Student: The target is a putative HTH-type transcriptional regulator from Aliiroseovarius, possibly one domain of it: MNKPDSVLSDLRDQAHMTRTSSAGWMLQRLACMTDTQMQARLKAHGLKMDHFIVLMALTEKEGASQTEIGEGLRIAGYTVSRALDALEKRELVERKQDEQSRRTHRVFLTDEGQALMPVIFGIIGEQNKALLGQLSPDDQREFLRLLTLLTNAAGSDCG

The starting design is an 86-residue minibinder: MKSYAEKFREIYKEMIEELKKQGLDTRLAYGLLIVFAAKSFFPGLSAKDYVENVPEVKKGYAFLEKVFEKTPKGKEVFEKFEKLIL

Where do they meet?

Tutor: Mainly along the target helix spanning D111 to N128. The binder's first helix faces D111, E112, A115 and P118, while its second covers F121 and reaches E62 in a target loop. All structures and binding outcomes here are computed, not measured in an assay.

Student: Binder Y12 rests against target Q114, A115 and P118, and binder F41 against I124. Is Y12L+F41L a help, a hindrance, or neither?

Tutor: A large predicted hindrance, with no reliable bound arrangement. Leucine may be too small to replace these rings, but either replacement could be responsible. The starting design remains our template.

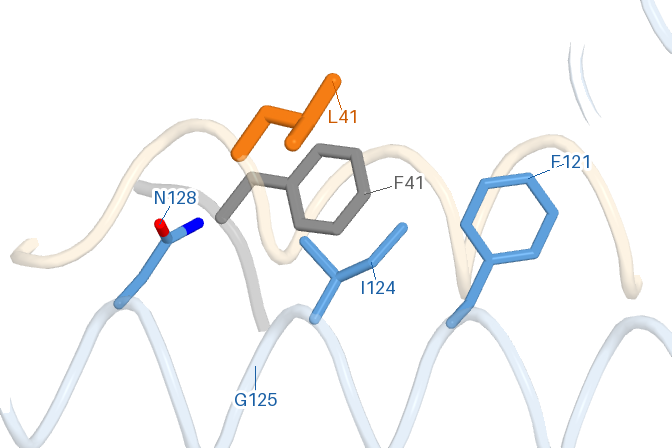
F41L beside target F121, I124, G125 and N128, with the old side chain gray, the new one orange and target residues blue. Here and below, any dashes link polar atoms that lie close in one sampled model; the description keeps to bonds found in a majority of the models.

Student: Binder G31, in the second helix, has no consistent target contact. Does the binder attach better after G31P?

Tutor: Yes, it is predicted to attach better, and this becomes the template. Proline makes no consistent contact either, but binder Y12 gains a hydrogen bond to Q114 and T26 one to D111, while K13 loses its salt bridge to E112. Perhaps the restricted backbone repositions the helix.

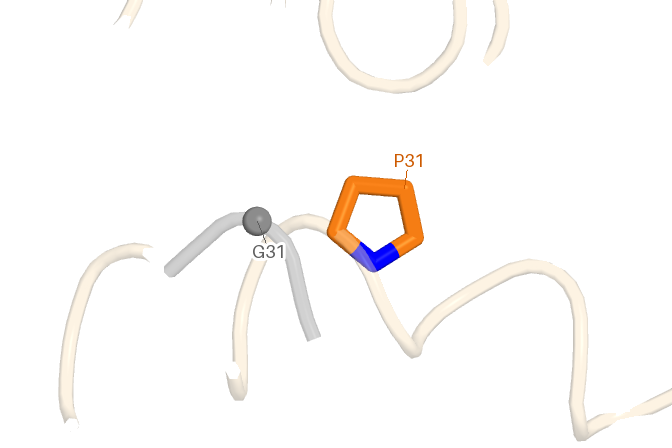
G31P, with no target residue close enough to draw.

Student: Binder I16, in the first helix, lies against target D111. Is I16F an improvement?

Tutor: No, a large predicted regression, with no dependable placement on the target. The ring may be hard to accommodate in this template, which keeps isoleucine.

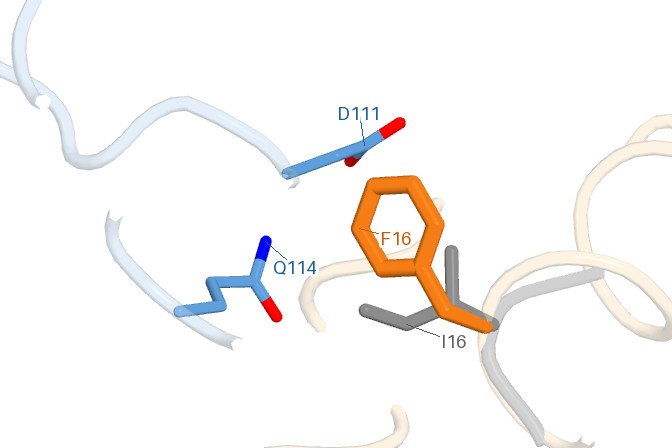
I16F laid onto the earlier design's pose, beside target D111 and Q114.

Student: Binder R27 forms a salt bridge with target E62 and leans on F108, near the positive K96. Tighter or looser after R27G?

Tutor: Much looser, in the prediction. Glycine only grazes Q114, and binder T26 loses its hydrogen bond to D111. Removing both the charge and the long side chain probably releases this edge of the interface. R27 stays.

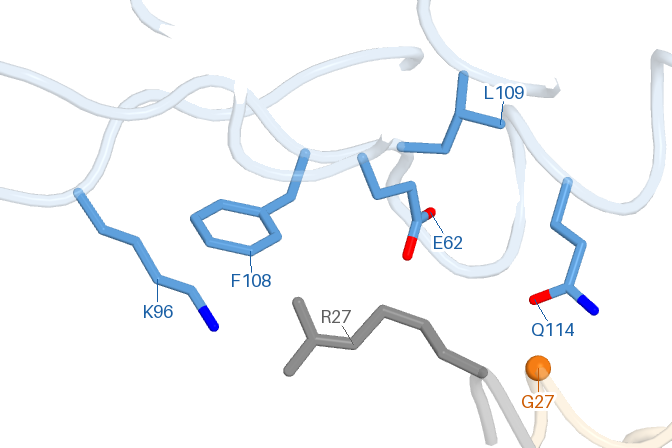
R27G with target E62, K96, F108, L109 and Q114.

Student: Binder A5 skims target P118, V119 and G122, and binder S40 touches F121. Is binding lower or higher after A5V+S40M?

Tutor: Higher, as modelled, so both enter the template. V5 settles against P118 and V119, and M40 covers F121 and G122. Larger nonpolar side chains plausibly suit this greasy surface, though this variant cannot separate their contributions.

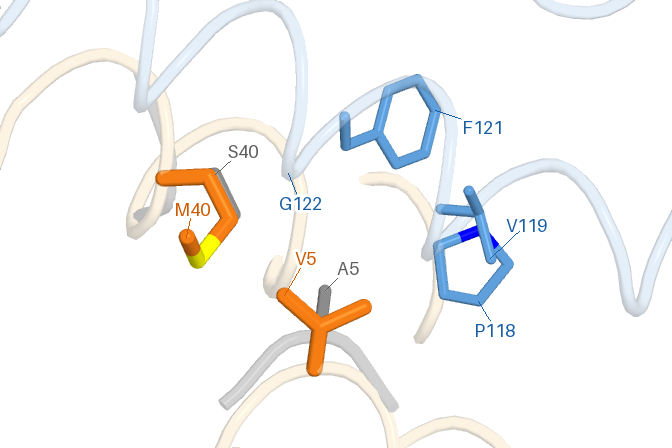
A5V+S40M with target P118, V119, F121 and G122.

Student: Binder I16 still touches target D111, and binder Y30 just brushes L58, T59 and L109. Does I16F+Y30R hurt?

Tutor: No, it is predicted to help, and both are carried forward. F16 spreads over D111, Q114 and A115. R30 forms a salt bridge with E62 and hydrogen bonds to Q114 and the T59 backbone. Binder K13 regains E112, while Y12 trades Q114 for P118. Since I16F alone fared badly, arginine's new bonds may make the ring acceptable, but the template has also changed since then.

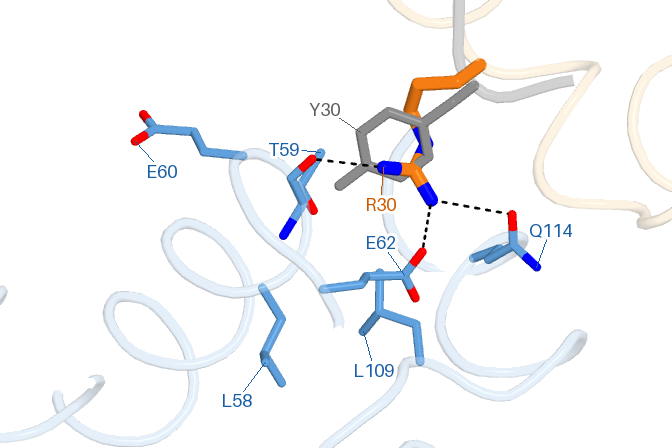
Y30R with target L58, T59, E60, E62, L109 and Q114.

Student: Binder F8 sits on target P118, and binder K20 pairs with D111. What is your verdict on F8Y+K20M?

Tutor: A large hindrance to predicted binding, so neither is kept. Y8 still sits on P118, but M20 hardly reaches D111, and binder T26 loses its hydrogen bond to Q114. The missing salt bridge is a plausible cause, although tyrosine's added hydroxyl could also contribute.

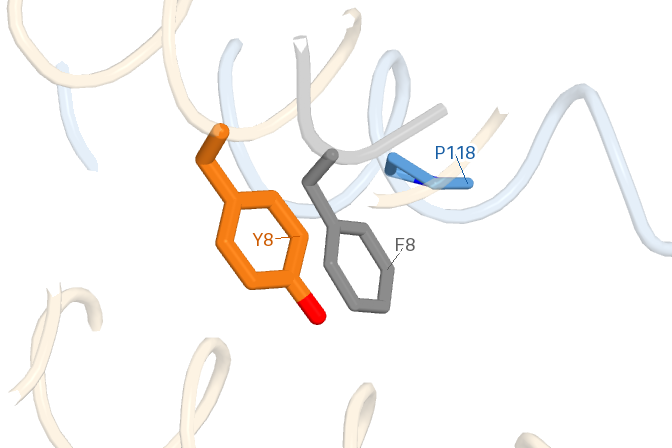
F8Y beside target P118.

Student: Binder V5 nestles against target P118 and V119. Does V5M make the binder attach better?

Tutor: No, it is expected to attach far less well. Methionine keeps V119 but leaves P118 for G122 and E126. Elsewhere, binder M40 loses F121, R27 loses F108, and R30 loses its bond to the T59 backbone. The longer side chain may push the binder out of position. Valine stays.

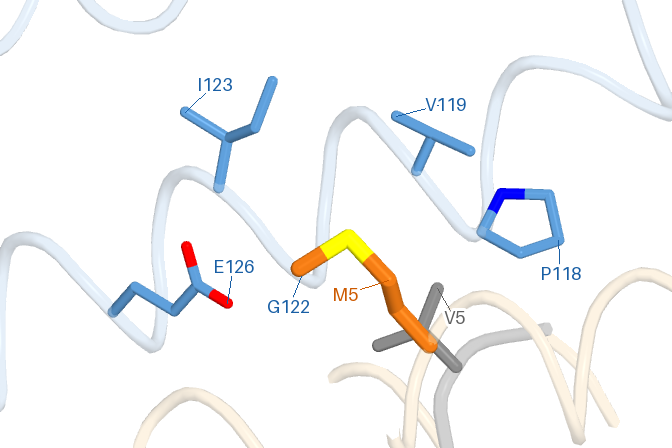
V5M with target P118, V119, G122, I123 and E126.

Student: Binder R9 hydrogen bonds to the backbone of target A115 and lies along A115 and V119. Binder A37 touches F121. Is R9Q+A37K an improvement?

Tutor: No, predicted binding is neither better nor worse, and the template stands. Q9 keeps the backbone bond despite losing the packing, K37 still touches F121, and binder K13 loses its salt bridge. Position 9 apparently can do without a positive charge.

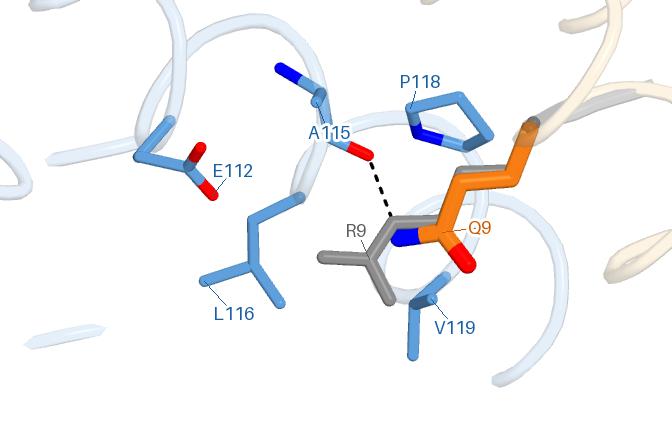
R9Q with target E112, A115, L116, P118 and V119.

Student: And A37K alone, replacing that alanine against F121: tighter or looser?

Tutor: Neither, really, in the model, so A37 stays. Lysine keeps the F121 contact, presumably through its hydrocarbon stem, and gains no salt bridge.

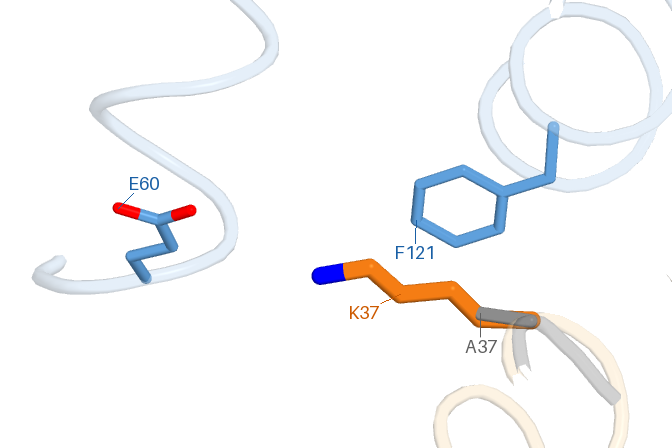
A37K with target E60 and F121.

Student: Binder Y12 now rests on target P118, while R27 holds E62 and F108. Is binding lower or higher after Y12K+R27K?

Tutor: Far lower, by prediction, with no trustworthy bound arrangement, so neither is adopted. Lysine keeps the charge at 27 but lacks arginine's flat, branched tip, and at 12 it removes a ring. Both variants that replace Y12 fare badly, but each includes a second replacement.

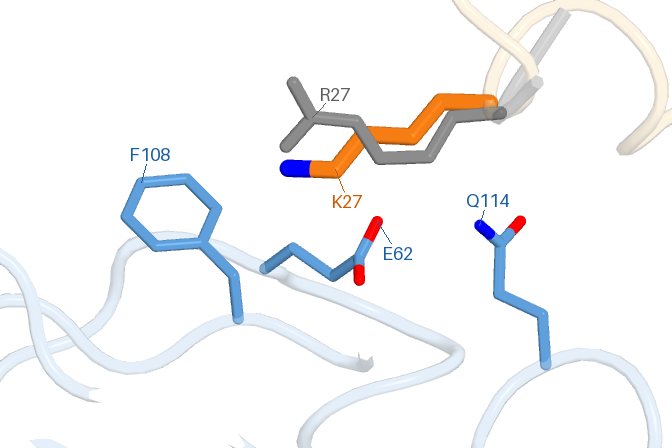
R27K laid onto the earlier design's pose, beside target E62, F108 and Q114.

Student: Binder F36 covers target P118 and F121, and R27 has those same partners, E62 and F108. Does R27H+F36N hurt?

Tutor: Yes, it hurts computed binding, and the template is unchanged. H27 hydrogen bonds to E62 and the L109 backbone but makes no salt bridge. N36 scarcely meets P118 or F121, and binder R30 loses its bonds to E62 and Q114. Weaker charge pairing and lost nonpolar coverage could both matter.

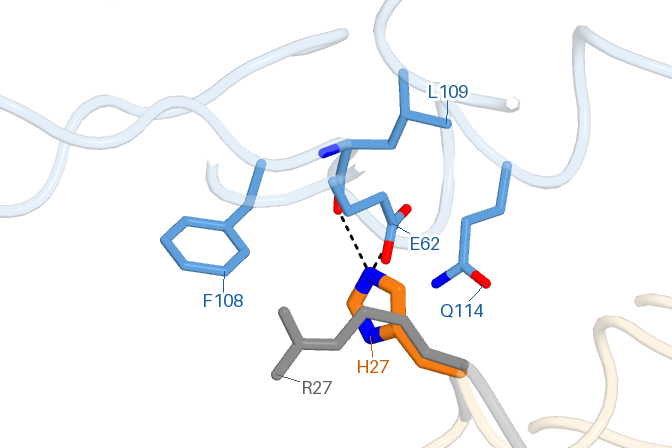
R27H with target E62, F108, L109 and Q114.

Student: Back to binder V5, against target P118 and V119. Is V5A a help, a hindrance, or neither?

Tutor: Neither, really, according to the prediction, so V5 remains. Alanine only skims P118, V119 and G122, yet that seems enough. This suggests S40M supplied the earlier gain from A5V+S40M, although the template was different then.

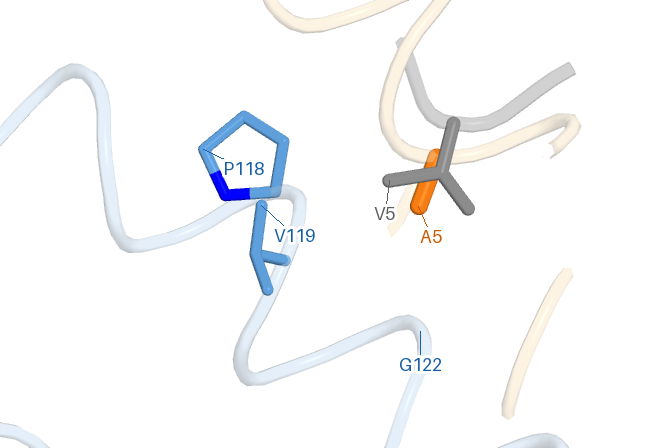
V5A with target P118, V119 and G122.

Student: Binder R30 links target T59, E62 and Q114. Does the binder attach better after R30N?

Tutor: No, it is predicted to attach less well. Asparagine makes no lasting target contact, probably because it is too short, and it has no charge to offer E62. This single replacement supports keeping arginine.

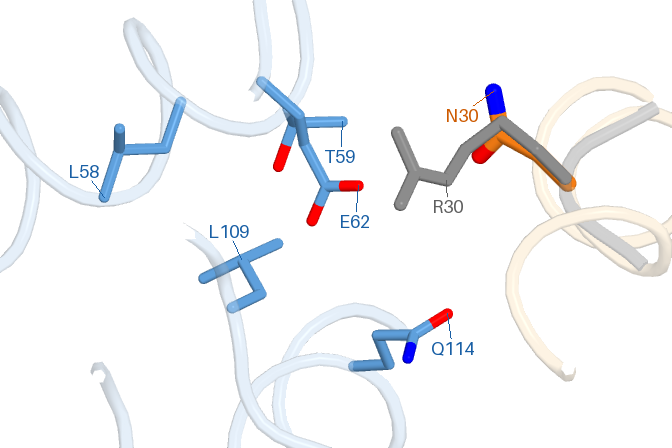
R30N with target L58, T59, E62, L109 and Q114.

Student: Binder R9 bonds to the target's A115 backbone and touches V119, while binder L33 lies on M117, P118 and F121. Is R9E+L33M an improvement?

Tutor: No, a large regression in predicted binding, and neither is kept. M33 retains all three partners, but E9 loses the backbone bond and binder K13 loses E112. Glutamate's side chain cannot donate that bond as arginine's and glutamine's can, and acidic E112 may repel it. That makes R9E the likelier cause, without clearing L33M.

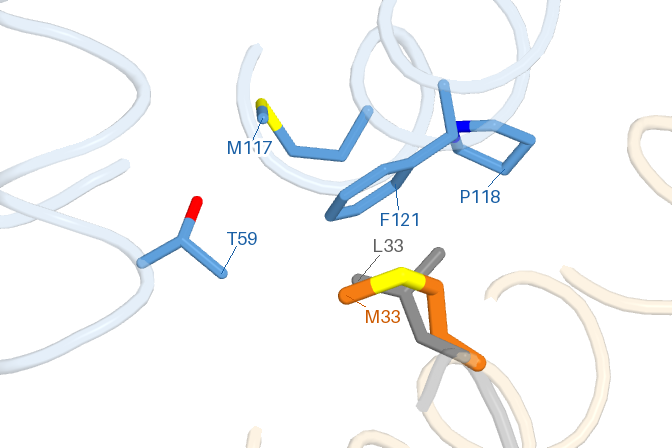
L33M with target T59, M117, P118 and F121.

Student: Which design comes out best overall?

Tutor: The template carrying A5V+I16F+Y30R+G31P+S40M. It has a confidently modelled interface and is predicted to bind far better than the start.

Its sequence is: MKSYVEKFREIYKEMFEELKKQGLDTRLARPLLIVFAAKMFFPGLSAKDYVENVPEVKKGYAFLEKVFEKTPKGKEVFEKFEKLIL

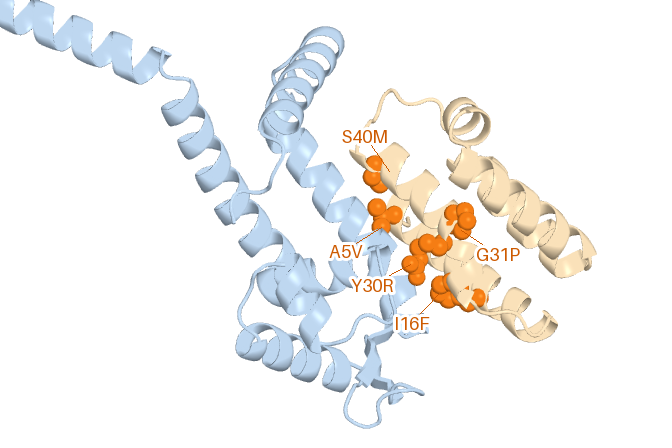
The final complex, with the target pale blue, the binder pale orange and side chains that differ from the start as orange spheres.

Student: So what does this target want from a binder?

Tutor: The predictions favor nonpolar coverage of target P118 and F121, bordered by positive charges. Binder F8, Y12, L33, F36, M40 and F41 supply the coverage, though their individual roles are not isolated. The clearest evidence is for arginines at binder positions 27 and 30, both reaching target E62. Binder K13 and K20 pair with E112 and D111, and T26 hydrogen bonds to D111 and Q114.

They also favor proline at binder position 31, alanine or valine at 5, and apparently a hydrogen bond donor at 9, while 37 accepts alanine or lysine. They argue against methionine at 5, shortening either arginine at 27 or 30 and, less certainly, an acid at 9, losing K20's charge or removing the interface's aromatic rings. F16 depends on its surroundings, and is favored only in the design that also has R30.